The starting design is a nanobody modelled against a bacterial FlgD/Vpr Ig-like domain-containing protein, with its CDR3 loop lying along one of the target's strands.

Target sequence: MKNYPNPFNPSTTISYTLPEASTVRLTIYNILGQQVRTLINNRQAAGIHAVQWDGHDDAGRSVASGLYFYRLTAGEFTQTQKMLLLK

Starting nanobody: QVQLVESGGGSVQAGGSLRLSCAASGSISSLDVVGWFRQAPGKEREGVAALVVENGATYYADSVKGRFTVSLDNAKNTVYLQMNSLKPEDTALYYCAALIFGKPEPRGDDGGYYWGQGTQVTVSA

Structure prediction before any mutation:
Amino acid sequence: MKNYPNPFNPSTTISYTLPEASTVRLTIYNILGQQVRTLINNRQAAGIHAVQWDGHDDAGRSVASGLYFYRLTAGEFTQTQKMLLLK
Amino acid sequence: QVQLVESGGGSVQAGGSLRLSCAASGSISSLDVVGWFRQAPGKEREGVAALVVENGATYYADSVKGRFTVSLDNAKNTVYLQMNSLKPEDTALYYCAALIFGKPEPRGDDGGYYWGQGTQVTVSA
């Protein structure tokens, strides 16, 4: 799982592969662990997936430049990665 | 696996200081972020400070900026939270937490962090 571009402004694409159909959650957090945005919260088929984050929180507000985390939870597994927003 | 043990909590009067410690069971250099969270009764757990292990960069919640300092001692395998100018609203259970990037982990209820058990800080008026 990774995002491109990185650093980004204000949009990046997060790509991941599901080996089997799963309930997927993909959530963005700031460096202090606060939830910023939920991008995915549904079932997805096996295969390659991509989703864009536009640098906005769940309320539709633009977020500040900085380090963010994105966490993918798929079935029984989770993975966390960092990304850098540079406006 | 990483185990984190907090210490240094206690009771103090407003205006006082405390230093919390977070000892890691494995090498702290294998962690990507170490942070401090707190939870007051009836409130959600909130992040108060974070340290990026690779470069030592630090980040703070607005409510604690200028009063709290997070630091790392690699030799002692320990992260500290120095809390100065304490206020009654700082009363909470304080947790140390760590992230490791890139590694798929079995799913838990922990929000992607490895957590300590917490240490209580009580600030009286």
């Amino acid at each position: 799982m990774k995002n491109y571009p990185n650093p980004f402004n204000p949009s990046t694409t997060i790509s991941y592969t599901l080996p089997e159909a799963s309930t997927v959650r993909l959530t963005i957090y700031n460096i202090l662990g606060q939830q910023v945005r939920t991008l995915i919260n549904n079932r997805q088929a096996a295969g390659i997936h991509a989703v864009q984050w536009d640098g906005h929180d769940d309320a539709g507000r633009s977020v500040a430049s900085g380090l963010y985390f994105y966490r993918l939870t798929a079935g029984e597994f989770t993975q966390t990665q960092k990304m850098l927003l540079l406006k | 696996q990483v185990q984190l043990v907090e210490s240094g909590g206690g009771s103090v009067q407003a205006g006082g200081s405390l230093r919390l410690s977070c000892a890691a069971s494995g090498s702290i250099s294998s962690l990507d972020v170490v942070g401090w969270f707190r939870q007051a009764p009836g409130k959600e757990r909130e992040g108060v400070a974070a340290l990026v292990v690779e470069n030592g960069a630090t980040y703070y919640a607005d409510s604690v900026k200028g009063r709290f300092t997070v630091s790392l001692d690699n030799a002692k395998n320990t992260v500290y939270l120095q809390m100065n100018s304490l206020k009654p609203e700082d009363t909470a259970l304080y947790y140390c937490a760590a992230l490791i990037f890139g590694k798929p982990e079995p799913r838990g209820d922990d929000g992607g962090y490895y957590w300590g058990q917490g240490t209580q800080v009580t600030v009286s008026a």

Numbering is sequential along each chain, with no antibody scheme. The structures and binding effects here may be plausible, but all are computed rather than measured.

In CDR3, Gly102, Glu105 and Arg107 pair backbones with target Thr80, Thr78 and Glu76 respectively, while binder Leu99 and Phe101 rest against target Phe69. Binder Val33, Ala50 and Tyr59 gather around Ile31 in a target loop, and framework Phe37 meets that loop's Leu32 and Gly33. Binder Glu54 forms a salt bridge with target Lys82.

## Position 59

Is the p.Tyr59Ala candidate predicted to bind better than the starting design, worse, or the same? Far worse. The CDR2 tyrosine lies against target Ile31, and with alanine no reliable binding pose emerges. A methyl group probably cannot replace the ring's hydrophobic cover. The start remains our baseline, the best design so far.

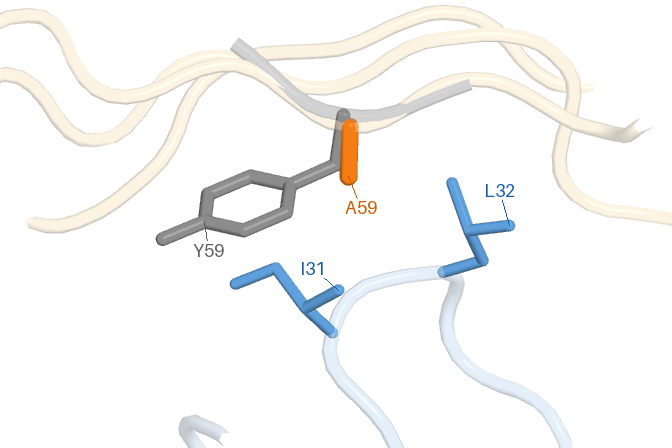
The p.Tyr59Ala candidate is laid onto the earlier pose, with the old side chain gray, the new one orange, and target Ile31 and Leu32 blue. Throughout, dashed lines are the polar contacts of just the one model drawn; the text follows the consensus of the predictions, so the two can differ.

## Position 105

What should we expect from p.Glu105Arg? Likely improved binding, and the edit joins the baseline. Both residues make the same backbone hydrogen bond with target Thr78, so the contacts do not explain the gain. Removing a negative charge in the neighbourhood of target Glu76 may help.

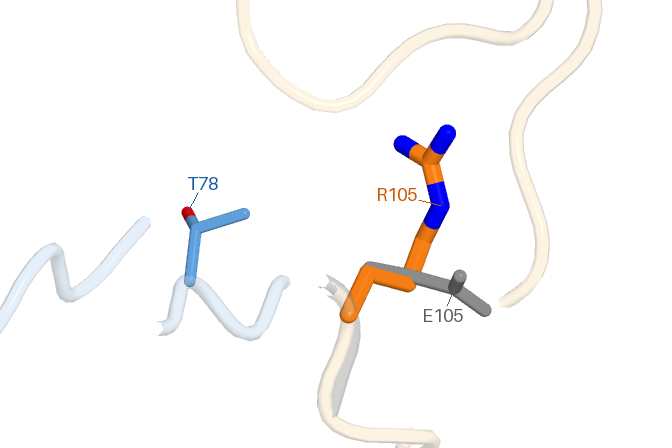
The p.Glu105Arg edit appears beside target Thr78.

## Position 99

Is it true that p.Leu99Val weakens predicted binding? True, and greatly. Leucine reaches target Phe69, whereas the shorter valine meets target Thr80 instead. Binder Tyr113 gains a contact with target Arg71, but this apparently cannot repay the lost packing against the ring.

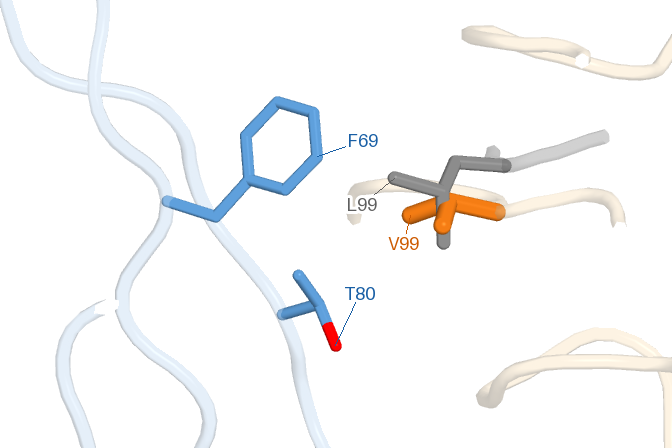
The p.Leu99Val edit appears with target Phe69 and Thr80.

## Position 105 again

Does p.Arg105Ile make predicted binding better, worse, or the same? About the same, so arginine stays. Isoleucine keeps the backbone bond to target Thr78 and also leans against that residue. Since a neutral side chain serves comparably, positive charge seems unnecessary here.

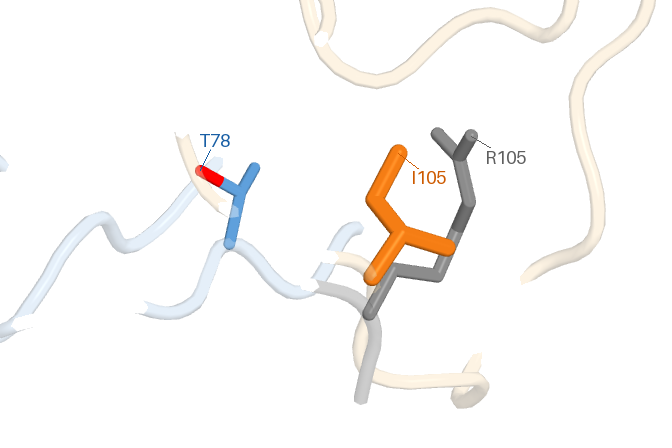
The p.Arg105Ile edit is shown beside target Thr78.

## Positions 33 and 104

How should p.Val33Leu + p.Pro104Val compare with the baseline? Binding is predicted to improve greatly, and both edits are carried forward. In CDR1, Leu33 keeps valine's contact with target Ile31 but loses target Phe69. In CDR3, Val104 keeps proline's contact with target Gln79 and adds target Phe77. That added hydrophobic packing may help, but neither edit is tested alone.

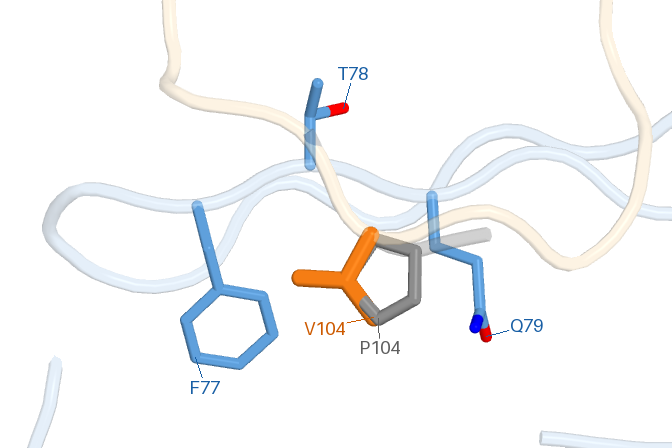
The p.Pro104Val edit appears with target Phe77, Thr78 and Gln79.

## Position 108

Is it true that p.Gly108Tyr falls short of the baseline? True, it is predicted to bind less well. Neither residue holds a lasting contact with the target, so the interface offers no explanation. Perhaps CDR3 benefits from glycine's backbone freedom here.

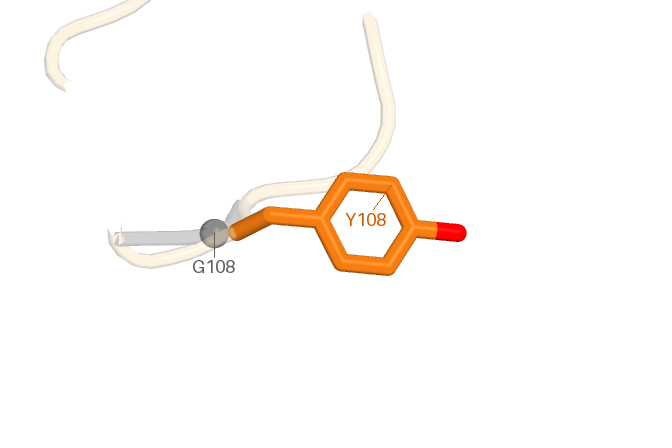
The p.Gly108Tyr edit is shown with no target residue near enough to draw.

## Position 101

Is p.Phe101Trp better, worse, or the same for predicted binding? Better, and this candidate becomes the baseline. Both rings lie against target Phe69, Thr80, Gln81 and Lys82. The larger indole plausibly covers the same patch more fully.

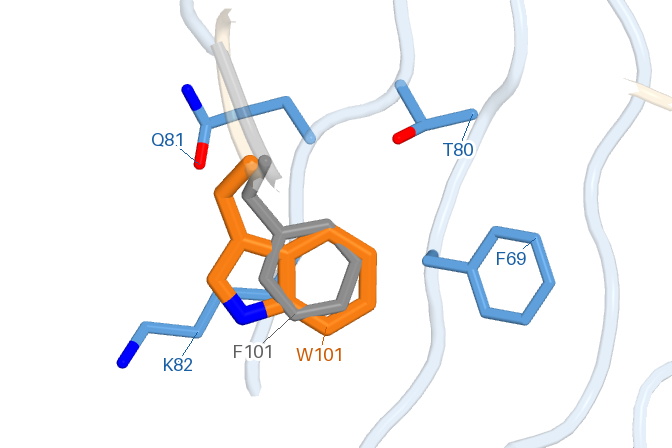
The p.Phe101Trp edit appears with target Phe69, Thr80, Gln81 and Lys82.

## Positions 59 and 100

What is the expected outcome of p.Tyr59Thr + p.Ile100Thr? Likely impaired binding. Binder Thr59 retains target Ile31 and adds its neighbour Leu32, while position 100 only grazes target Thr80 before and after. Both edits shed nonpolar surface, and either could be responsible.

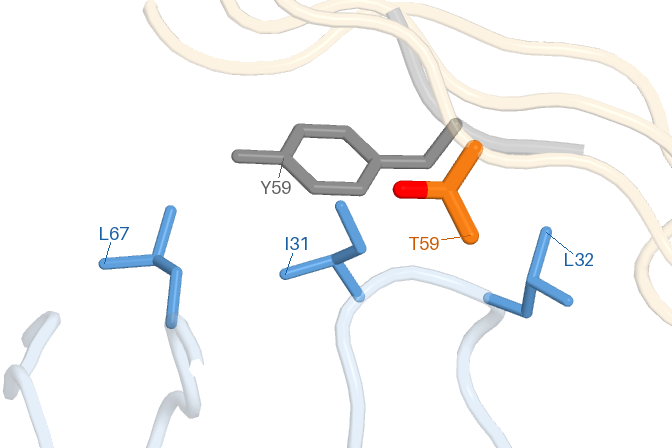
The p.Tyr59Thr edit is shown with target Ile31, Leu32 and Leu67.

## Positions 59 and 113

Is it true that p.Tyr59Phe + p.Tyr113Phe lowers predicted affinity? True, by a large margin. Binder Phe59 still meets target Ile31. Binder position 113 goes from brushing target Gly33 and Phe69 to resting on the latter. These contacts do not explain the loss; each edit removes a hydroxyl, and we cannot tell which matters.

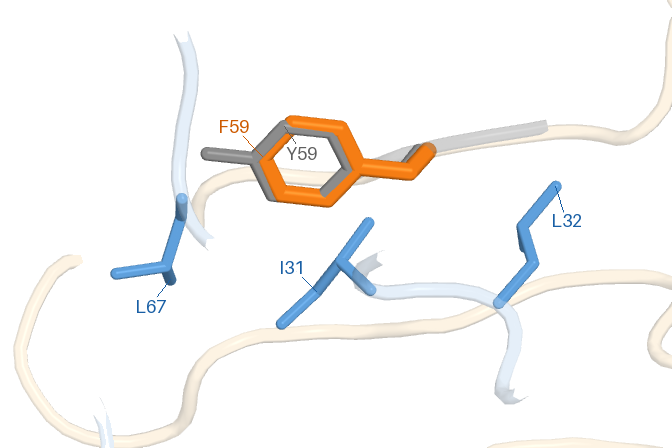
The p.Tyr59Phe edit appears with target Ile31, Leu32 and Leu67.

## Position 103

What should p.Lys103Pro do to binding? It is expected to impair it severely. Both residues only skim target Thr78 and Gln79, and binder Phe37 regains packing against target Gly33. Proline restricts the backbone and lacks an amide hydrogen, which may disturb the strand pairing on either side.

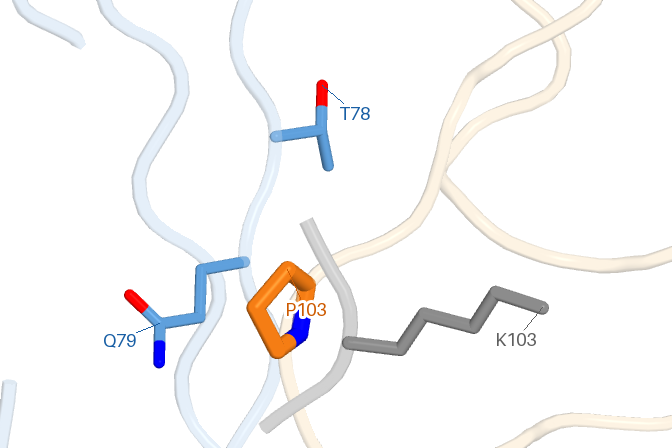
The p.Lys103Pro edit is shown beside target Thr78 and Gln79.

## Position 50

Is p.Ala50Trp modelled to bind better, worse, or the same? Far worse. In the baseline, this CDR2 alanine lightly touches target Ile31 and Leu32; with tryptophan, the nanobody cannot be placed with confidence. There is probably too little room for an indole.

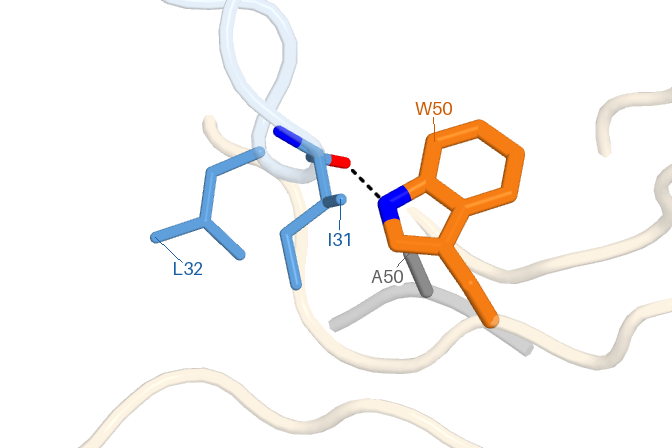
The p.Ala50Trp edit appears with target Ile31 and Leu32.

## Positions 99 and 106

Is it true that p.Leu99Ser + p.Pro106Asp loses ground? True, predicted binding is far weaker, with no dependable pose. Serine removes the hydrophobic side chain that meets target Phe69. Aspartate puts a negative charge where proline skirts target Glu76 and Thr78. Lost packing, repulsion or both could contribute.

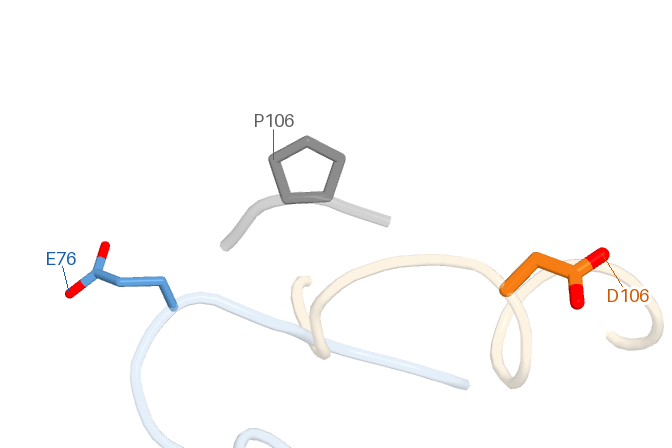
The p.Pro106Asp edit is laid onto the earlier pose beside target Glu76.

## Position 52

What do we expect of p.Val52Trp? Binding is likely much impaired. The CDR2 valine just reaches target Leu67, while the tryptophan candidate has no convincing placement. A light contact need not mean spare room, and the bulky ring may crowd the interface.

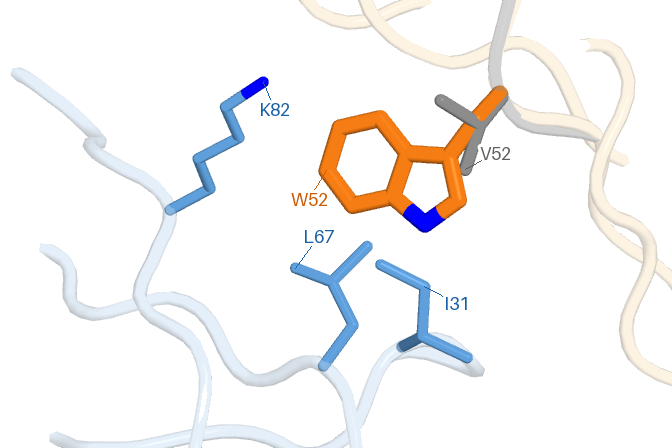
The p.Val52Trp edit is laid onto the earlier pose with target Ile31, Leu67 and Lys82.

## Position 50 again

Does p.Ala50Ile leave predicted binding better, worse, or the same? Far worse. Isoleucine presses against target Ile31 and Leu32, which alanine only grazes, so closer contact is no guarantee of improvement. Together with the tryptophan result, this suggests the position needs a small residue.

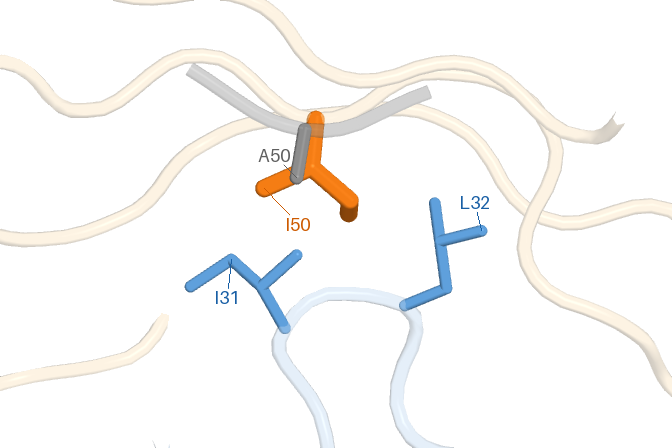
The p.Ala50Ile edit is shown with target Ile31 and Leu32.

## Positions 99 and 107

Is it true that p.Leu99Phe + p.Arg107Gly reduces modelled binding? True, sharply, and the pose becomes uncertain. Phenylalanine may be too bulky for leucine's place against target Phe69. Glycine removes a side chain lying across target Thr73, Glu76 and Phe77, and may loosen the backbone bond to that glutamate. The two effects cannot be separated.

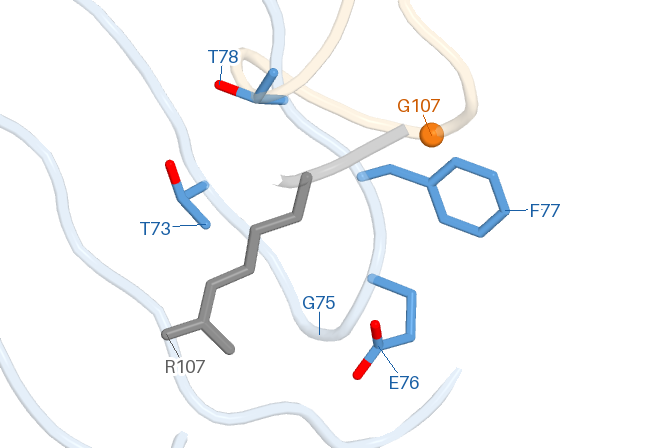
The p.Arg107Gly edit is laid onto the earlier pose near target Thr73, Glu76 and Phe77.

## Position 99 again

How is p.Leu99Pro expected to fare? Far worse than the baseline, with no trustworthy pose. Proline lacks leucine's reach toward target Phe69 and may also distort the base of CDR3. The valine result likewise suggests that reach matters.

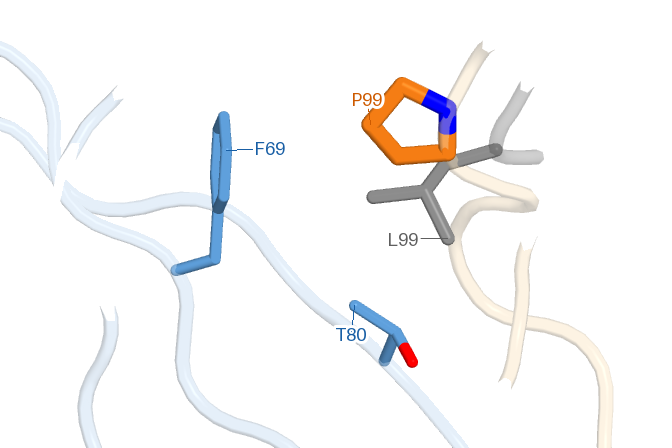
The p.Leu99Pro edit appears with target Phe69 and Thr80.

## Position 102

Is p.Gly102Tyr predicted to bind better, worse, or the same? Far worse. The glycine backbone forms hydrogen bonds with target Gln79 and Thr80, whereas tyrosine keeps no consistent target contact. A large side chain probably prevents the close approach those bonds require.

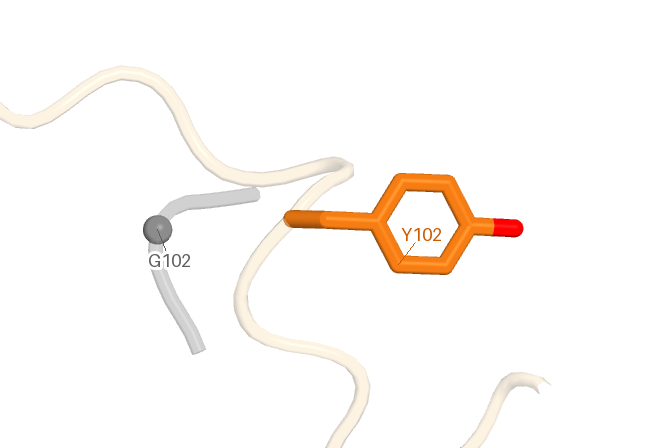
The p.Gly102Tyr edit is shown with the old binder laid onto the new pose and no target residue near enough to draw.

## What this target wants

The best design carries p.Val33Leu + p.Phe101Trp + p.Pro104Val + p.Glu105Arg. It is predicted to bind far better than the start, through a confidently modelled interface.

Final nanobody: QVQLVESGGGSVQAGGSLRLSCAASGSISSLDLVGWFRQAPGKEREGVAALVVENGATYYADSVKGRFTVSLDNAKNTVYLQMNSLKPEDTALYYCAALIWGKVRPRGDDGGYYWGQGTQVTVSA

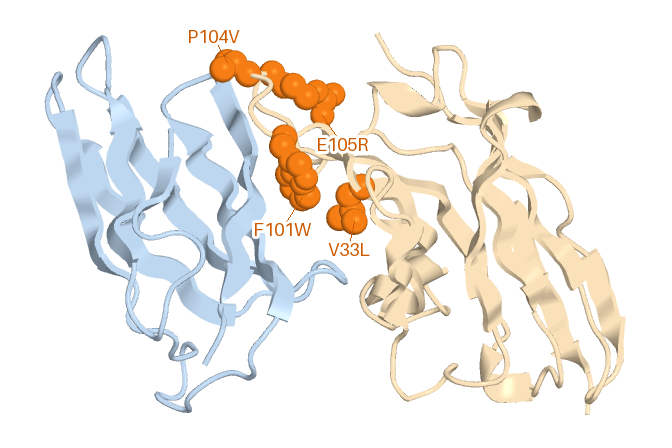
The final complex shows the target in pale blue, the binder in pale orange, and side chains that differ from the start as orange spheres.

The predictions favor a CDR3 whose backbone pairs with target Thr80, Thr78 and Glu76 through binder positions 102, 105 and 107. Glycine suits 102, arginine or isoleucine serves at 105 in place of glutamate, and Arg107 adds packing with its long side chain. Around this pairing they favor fitted hydrophobic groups: binder Leu99 and Trp101 against target Phe69, and binder Val104 against target Phe77, although that valine is tested only alongside binder Leu33.

Outside CDR3, the favored design covers target Ile31 with binder Leu33 and Tyr59, and retains the untested salt bridge from binder Glu54 to target Lys82. The predictions argue against bulk at binder positions 50, 52 and 102, proline at 103, tyrosine at 108, and replacing Leu99 or Tyr59.